# Mutating a minibinder against a fungal Ras family protein

The starting design is an 80-residue minibinder that lays its fourth strand along a strand of its target, a Ras family protein from Hypocreomycetidae.

Target: MESLNIAVIGASGVGKSSFVQRVLGLSRPPITNASSVRMVVDNVTYGVTLIELDLEYFELNPLQPIQWPKQINGHIVPRVDGALILYDVMNKESMKELPQTIAALTKSGLPAILVANKCDHPESERQVDSQRVASHEYFKSCVAVFNLSTSSPERARACLNTTLKAAIAYRKGN

Starting design: EEEEEEVEEDGIRARLRIRYFDDDDNDGRWLRVKYNFLDDGDEDDWAYIYYGYPPPPKEYSEERWERFLNGEDEEEEEEQ

Modelled complex:
């Protein structure tokens, strides 16, 4: 069975564990940094691992490939095949290092999917306009951009499926 | 007029509404398609998915990014 390792990256508090819970259909948020499930993509079964990584674990340089932490809480971080980059529309500070993160992922030859999270909050209360972000030149190298509320497991799963397809394609050199 | 398409994934079913959308540079290298979700209530969720090869990243400037985050619109500037 082939494996796919997907990093779920974002500042503390953007909702990484809640996203993983919804995407995998878990009854409660994961308590570890890695969650694994078997998933079928285009009639092929993969062992999918979602690895939650706080942006604080990185020393980001937009001119260099991303430097993965070697371990998180005593667990070895595996080779990453693709990345979901989450930010919180309610917290402008969660945006601060996103351009460097996307640039470093691109330099690493990895697909990056940008996710605006917590979009079920009223627009008048948001600190970030996700439509404006999606059009910004720093994010044109993303393979996809999602704007997600917290309300639907199916929408989160569509986001994961897009990420898995991109990771498979990138692995094959497409 | 919108066209609707079910996107079916083995083991997990996801539904996306496909809108024809052609408002970006399309020089034959890549295409941006806007998707709306089929389970739509009153929420305004969406996705942009790029097909083909994405462009290389733009050079990062902390000053430009901070202005953008503070609500300053970034104007298109011609290179001299």
């Amino acid at each position: 069975m082939e494996s796919l390792n997907i990093a779920v990256i974002g500042a503390s508090g953007v909702g990484k564990s809640s996203f993983v819970q919804r995407v995998l259909g878990l009854s409660r948020p994961p308590i570890t940094n890695a969650s694994s499930v078997r998933m079928v993509v285009d009639n092929v079964t993969y062992g999918v691992t979602l690895i939650e990584l706080d942006l604080e674990y990185f020393e980001l340089n937009p001119l260099q490939p991303i430097q993965w932490p070697k371990q998180i809480n005593g667990h070895i971080v595996p080779r990453v095949d693709g990345a979901l980059i989450l930010y919180d529309v309610m917290n402008k500070e969660s945006m601060k290092e996103l351009p460097q993160t996307i640039a470093a992922l691109t330099k690493s030859g990895l697909p990056a999917i940008l996710v605006a999270n917590k979009c079920d909050h009223p627009e008048s209360e948001r600190q970030v306009d996700s439509q404006r972000v999606a059009s910004h030149e720093y994010f044109k190298s993303c393979v996809a951009v999602f704007n997600l509320s917290t309300s639907s497991p199916e929408r989160a799963r569509a986001c994961l499926n897009t990420t898995l397809k991109a990771a498979i394609a990138y692995r094959k050199g497409n | 007029e919108e066209e609707e398409e079910e996107v079916e994934e083995d083991g997990i079913r996801a539904r996306l509404r496909i809108r024809y959308f052609d408002d970006d540079d399309n020089d034959g290298r890549w295409l941006r398609v806007k998707y709306n979700f089929l389970d739509d209530g009153d929420e305004d969720d969406w996705a942009y998915i790029y097909y083909g090869y994405p462009p290389p990243p733009k050079e990062y400037s902390e000053e430009r990014w901070e202005r953008f985050l503070n609500g300053e619109d970034e104007e298109e500037e011609e290179e001299q």

Binder W46, Y48 and Y50 form backbone hydrogen bonds with target N147, V145 and V143. The following loop and helix cover the surface around target P99 and Y138, while binder D39 and D45 pair with target R155. All structures and binding effects here are computed, not measured. Each design is built on, and compared with, the best so far, called the template.

## 1. Positions 40 and 46

The mutations are D to Q at position 40, which has no steady target contact, and W to Y at position 46, which lies against target S130, Q131, A134, V145 and N147. The predicted binding call is a large loss. No reliable complex emerges. Tyrosine may cover this patch less fully than tryptophan, although neither mutation is isolated.

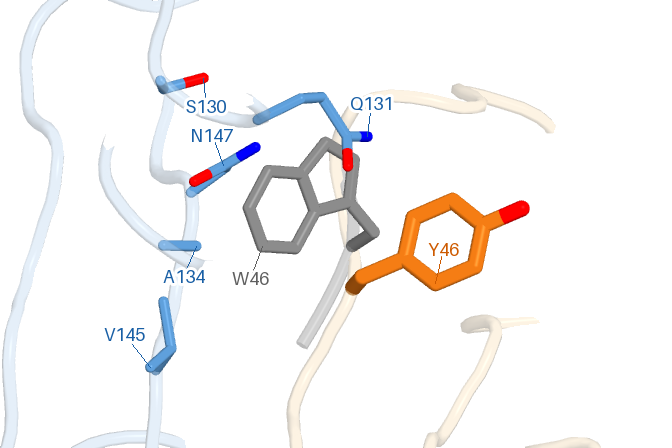
W to Y at position 46 beside target Q131, A134 and V145, with the old side chain gray, the new one orange and target residues blue. Only one of the repeated predictions is pictured each time, with dashes for its possible hydrogen bonds; some don't hold up in repeat predictions, and the text doesn't count them.

## 2. Positions 9, 46 and 50

This design changes E to I at position 9, W to S at position 46 and Y to R at position 50. E9 forms a salt bridge with target K165, W46 covers the patch around target A134, and Y50 rests on target V143. One would expect weaker binding than the template's. The binder's placement is uncertain, and shrinking W46 again is a plausible cause.

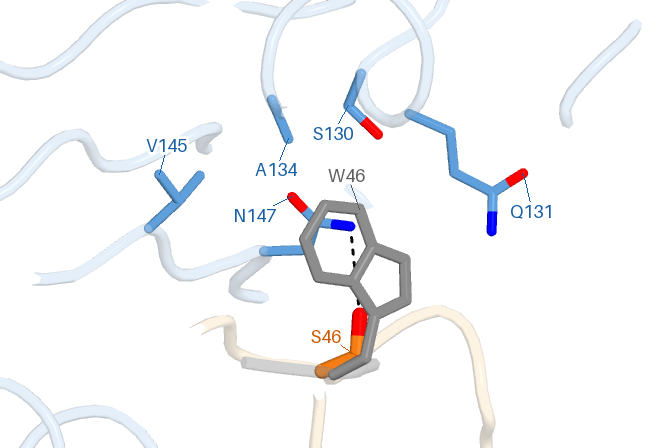
W to S at position 46 beside target Q131, A134 and V145.

## 3. Positions 16 and 54

The mutations are L to A at position 16, away from the interface, and P to L at position 54, a loop residue touching target S141. Applied to the template, they are predicted to favor binding. L54 also reaches target V143, and binder P57 gains contact with target Y138. Leucine's longer nonpolar reach probably helps, since A16 makes no contact. Both mutations carry forward.

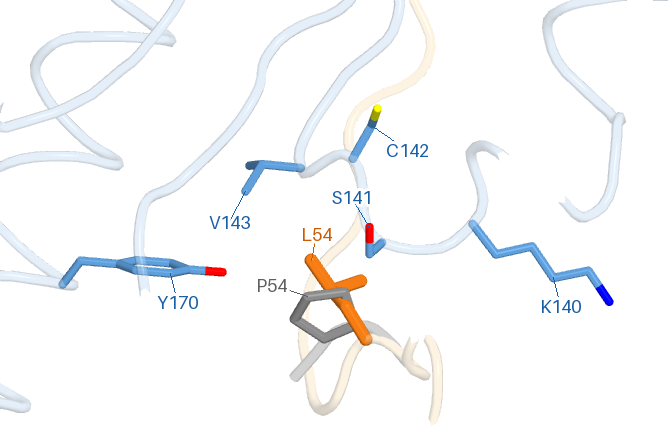
P to L at position 54 beside target S141 and V143.

## 4. Positions 39 and 68

This design changes D to I at position 39, which pairs with target R155, and F to L at position 68, which lies against target R132, V133 and H136. It is predicted to perform far worse than the template. With no dependable structure, the lost charge and the lost aromatic face both remain possible explanations.

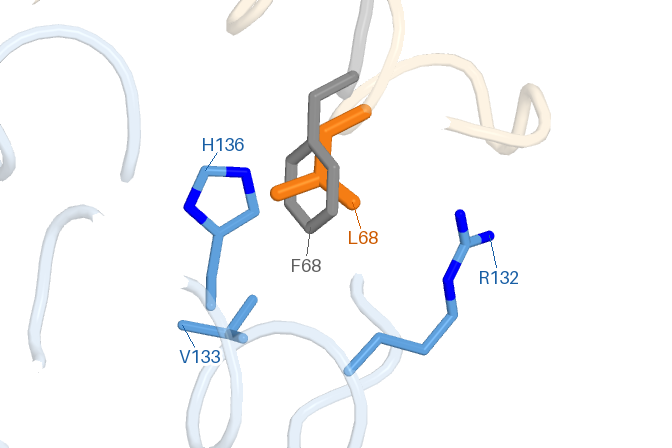
F to L at position 68 beside target R132, V133 and H136.

## 5. Positions 32, 49 and 50

The mutations are R to Q at position 32, I to V at position 49 and Y to R at position 50. R32 makes no steady contact, I49 touches target T162, and Y50 pairs with target V143. The predicted call is a gain.

Q32 and V49 leave their contacts unchanged, and binder F68 and D73 lose polar links to target R132. R50 keeps the strand pairing and adds hydrogen bonds to the backbone of target A134, F139 and C142. Arginine suits such a cluster of carbonyl oxygens and likely drives the gain; in design 2, losing W46 may have masked this. All three mutations carry forward.

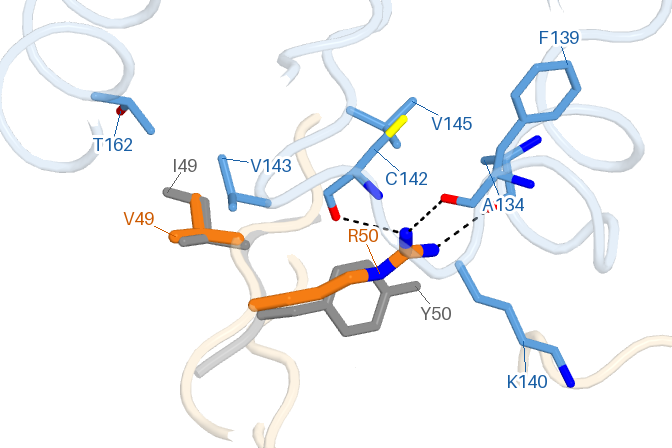
Y to R at position 50 and I to V at position 49 beside target A134, F139, C142 and T162.

## 6. Positions 54 and 78

This design changes L to A at position 54, which contacts target S141 and V143, and E to M at position 78, which is off the interface. One would expect much weaker binding. A54 only grazes target K140, M78 makes no contact, and binder R50 and P57 lose packing against target V143 and A103. Alanine appears too short to seat the loop.

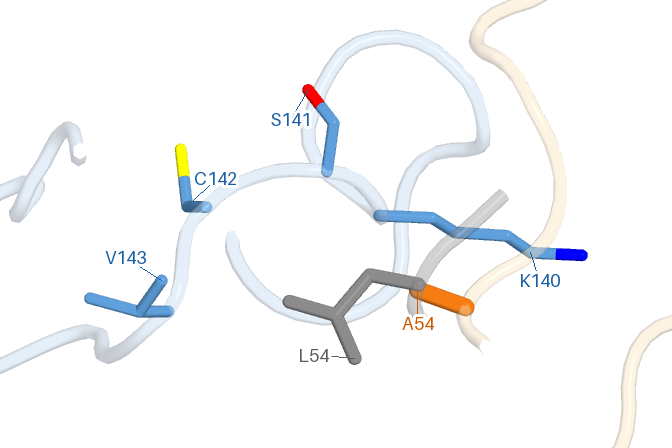
L to A at position 54 beside target K140, S141 and V143.

## 7. Positions 48 and 74

The mutations are Y to I at position 48 and E to D at position 74. Y48 hydrogen-bonds to target Q131 and touches target A134 and V145, while E74 brushes target R132. Together they are predicted to be binding-neutral, so the template stays. I48 keeps only the backbone pairing with target V145, D74 makes no contact, and binder R50 gains contact with target K140. The tyrosine side chain seems dispensable.

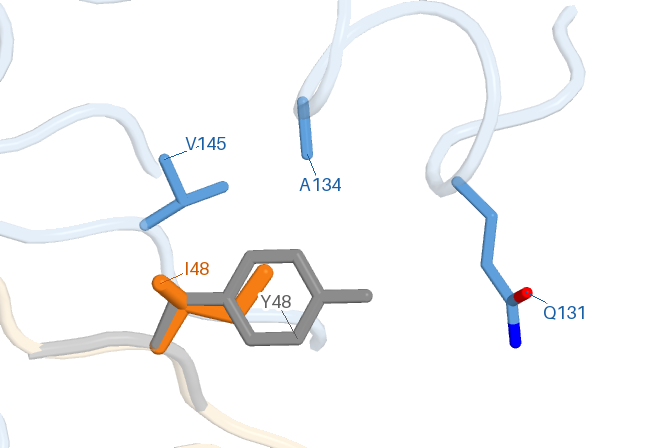
Y to I at position 48 beside target Q131, A134 and V145.

## 8. Positions 9 and 60

This design changes E to Q at position 9, the partner of target K165, and Y to H at position 60, which touches target P62, P99 and Y138 and hydrogen-bonds to target Q100. It is predicted to perform on par with the template and is not kept. Q9 loses the salt bridge, and H60 still lies against target P99 and Q100. The bridge appears to matter little, and a smaller ring may suffice.

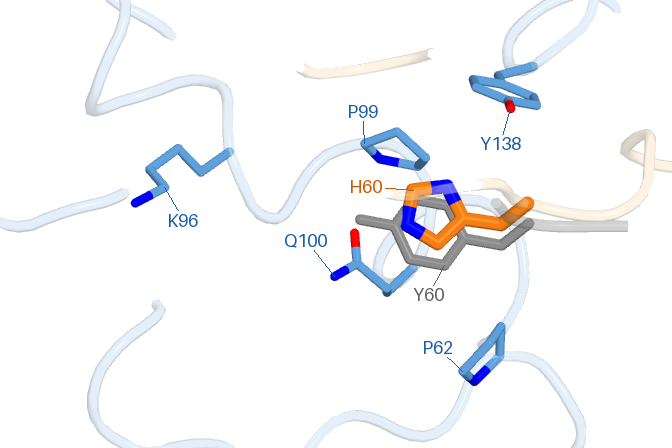
Y to H at position 60 beside target P99, Q100 and Y138.

## 9. Positions 38 and 57

The mutations are L to V at position 38, which grazes target R155, and P to R at position 57, which nestles among target A103, T106, Y138 and S141. The predicted call is a large loss. V38 makes no contact, and R57 keeps only target A103 and Y138. A long, charged side chain probably fits poorly where compact proline also stiffens the loop.

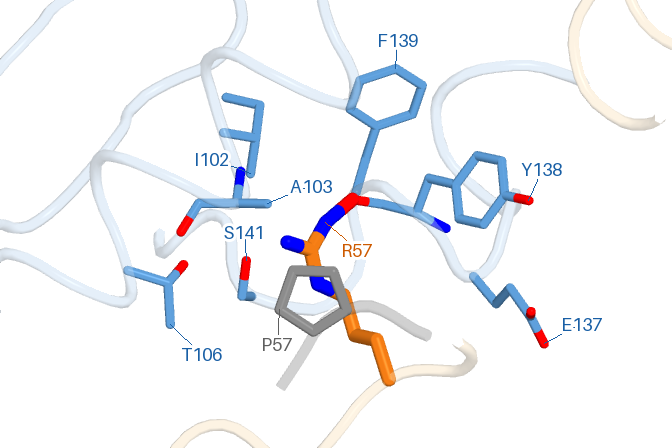
P to R at position 57 beside target A103, T106, Y138 and S141.

## 10. Positions 45, 61 and 73

This design changes D to F at position 45, S to L at position 61 and D to T at position 73. D45 hydrogen-bonds to target S149 and pairs with target R155; the backbones of S61 and D73 bond to target Y138 and R132. One would expect far weaker binding. No credible pose results. Phenylalanine cannot replace aspartate's polar bonds, which may explain much of the loss.

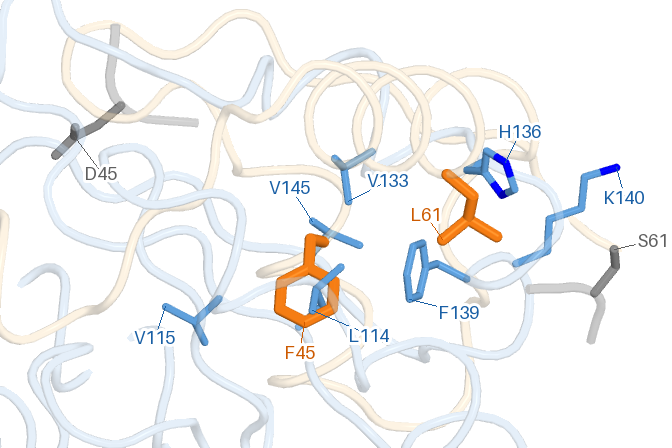
D to F at position 45 and S to L at position 61, laid onto the template's pose, with target V133, H136, F139 and V145 drawn.

## 11. Positions 12, 57 and 79

The mutations are I to V at position 12, P to H at position 57 and E to D at position 79. I12 touches target E154, P57 sits between target A103 and Y138, and E79 is off the interface. They are predicted to strongly disfavor binding. V12 scarcely reaches target E154, and H57 trades all of proline's contacts for target E137, again suggesting that this site suits proline.

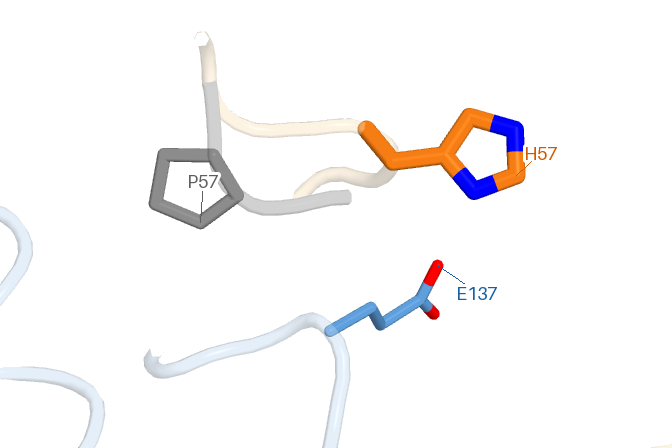
P to H at position 57 beside target E137, with the template laid onto the new pose.

## 12. Positions 54, 55 and 64

This design changes L to I at position 54, P to N at position 55 and R to H at position 64. L54 touches target S141 and V143, P55 touches target K140, and R64 bonds to target E137 and Y138. Predicted performance is far below the template's. No trustworthy complex forms, leaving altered branching, a looser loop and a lost salt bridge as candidate causes.

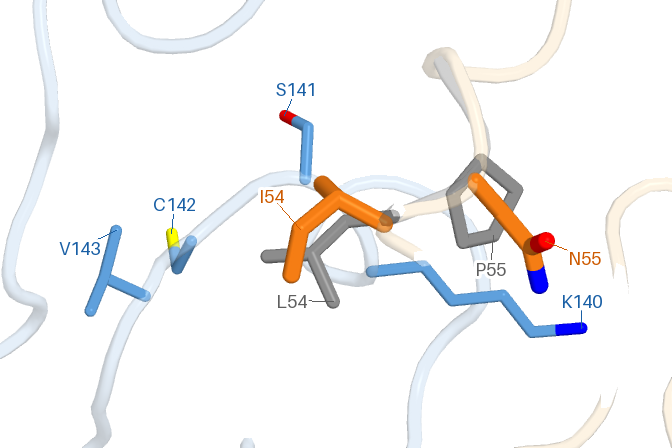
L to I at position 54 and P to N at position 55 beside target K140, S141 and V143.

## 13. Positions 45, 50 and 60

The mutations are D to L at position 45, R to M at position 50 and Y to Q at position 60. The original residues engage target S149 and R155, the backbone around target F139, and target P99 and Q100, respectively. The predicted call is a large loss. The pose is unresolved, plausibly because polar anchors and an aromatic ring disappear together.

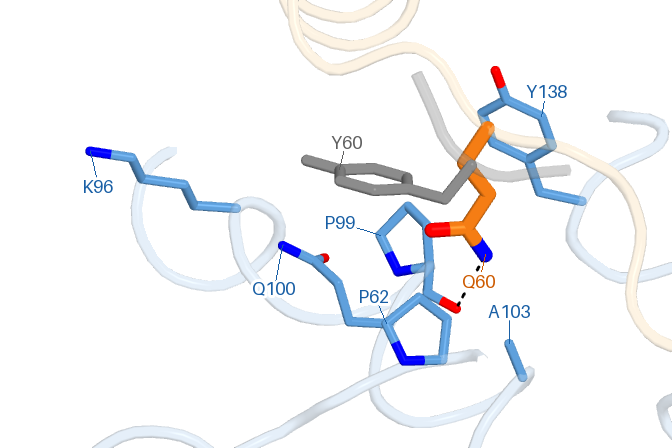
Y to Q at position 60 beside target P62, P99, Q100 and Y138.

## 14. Positions 9, 50 and 74

This design changes E to A at position 9, R to Y at position 50 and E to R at position 74. E9 pairs with target K165, R50 bonds to the backbone of target A134, F139 and C142, and E74 grazes target R132. One would expect much weaker binding.

A9 loses its bridge, and Y50 keeps only the contacts with target V143. R74 pairs with target D129 but approaches the like-charged target R132. Binder D40 and D42 gain bridges to target R155 without rescuing the design. Losing R50's hydrogen bonds is the likeliest cause, though repulsion may contribute.

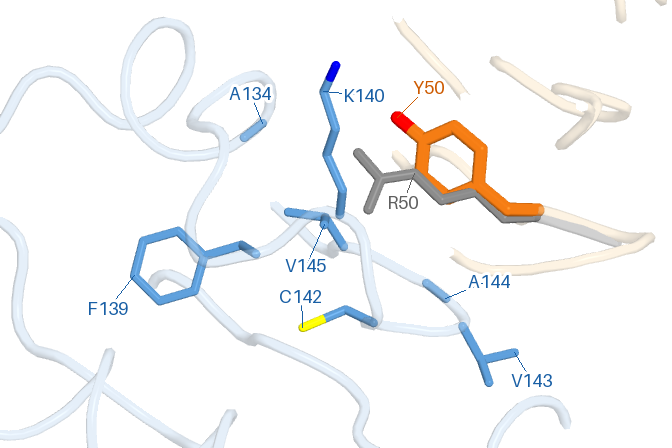
R to Y at position 50 beside target A134, F139, C142 and V143.

## 15. Positions 47, 55 and 68

The mutations are A to F at position 47, P to Q at position 55 and F to I at position 68. A47 faces target F146, P55 touches target K140, and F68 covers target R132, V133 and H136. They are predicted to strongly disfavor binding. The binder cannot be placed with confidence. F47 may crowd the paired strands, but the other positions also changed in earlier losses.

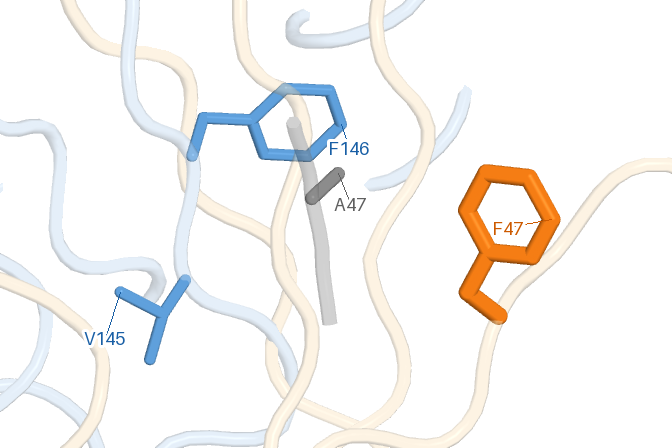
A to F at position 47, laid onto the template's pose, beside target V145 and F146.

## 16. Positions 39 and 48

This design changes D to G at position 39, which now only brushes target R155, and Y to I at position 48, which contacts target Q131, A134 and V145. It is predicted to outperform the template.

I48 again keeps only its backbone pairing, G39 stays marginal, and binder R50 loses packing against target V143. However, binder K34 now hydrogen-bonds to target Q131, L38 bonds through its backbone to target R155, and E43 touches target S149. Since I48 brought no gain in design 7, glycine may help by letting its loop resettle. Both mutations carry forward.

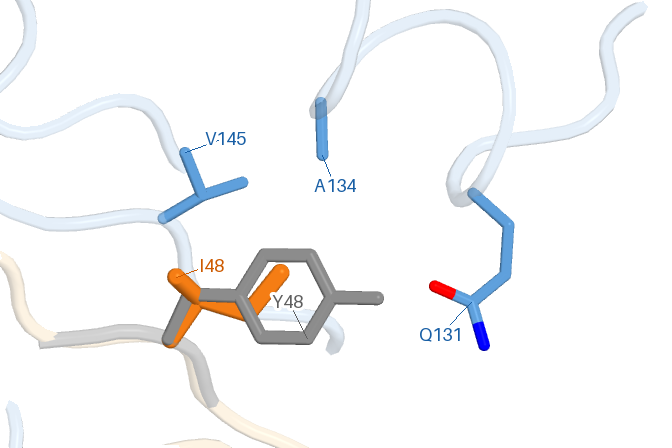
Y to I at position 48 beside target Q131, A134 and V145.

## What the predictions favor

Design 16 is the best overall, combining the mutations of designs 3, 5 and 16. Its modelled interface is confident, and it is predicted to bind far better than the starting design.

Final design: EEEEEEVEEDGIRARARIRYFDDDDNDGRWLQVKYNFLGDGDEDDWAIVRYGYLPPPKEYSEERWERFLNGEDEEEEEEQ

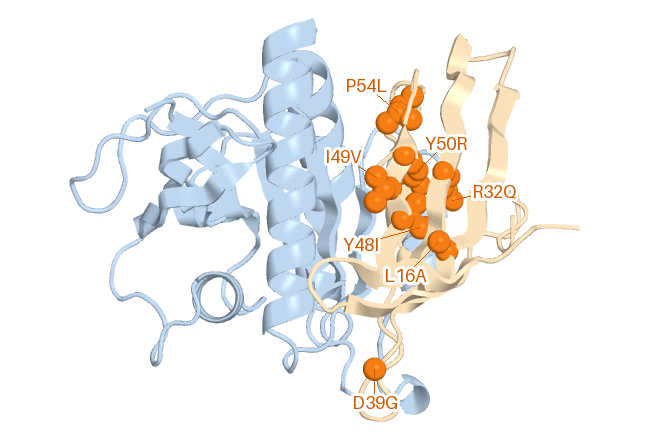
The final complex, with the target pale blue, the binder pale orange and side chains that differ from the start as orange spheres.

The predictions favor a binder strand paired with target V143 to N147, carrying tryptophan at position 46 and arginine at position 50 to reach the target's backbone carbonyls. Leucine at 54 and proline at 57 suit the adjoining loop. With less direct evidence, they favor aspartate at 45 for target S149 and R155, glycine at 39, a small residue at 47, proline at 55 and aromatic rings at 60 and 68. Binder W65, never mutated, also makes broad contact around target M95 and Y138.

Binder positions 9 and 48 appear tolerant. The changes to avoid are shrinking W46 or L54, replacing R50, making position 45 nonpolar and putting a bulky polar residue at 57. Because every design combines mutations, each of these preferences is an inference.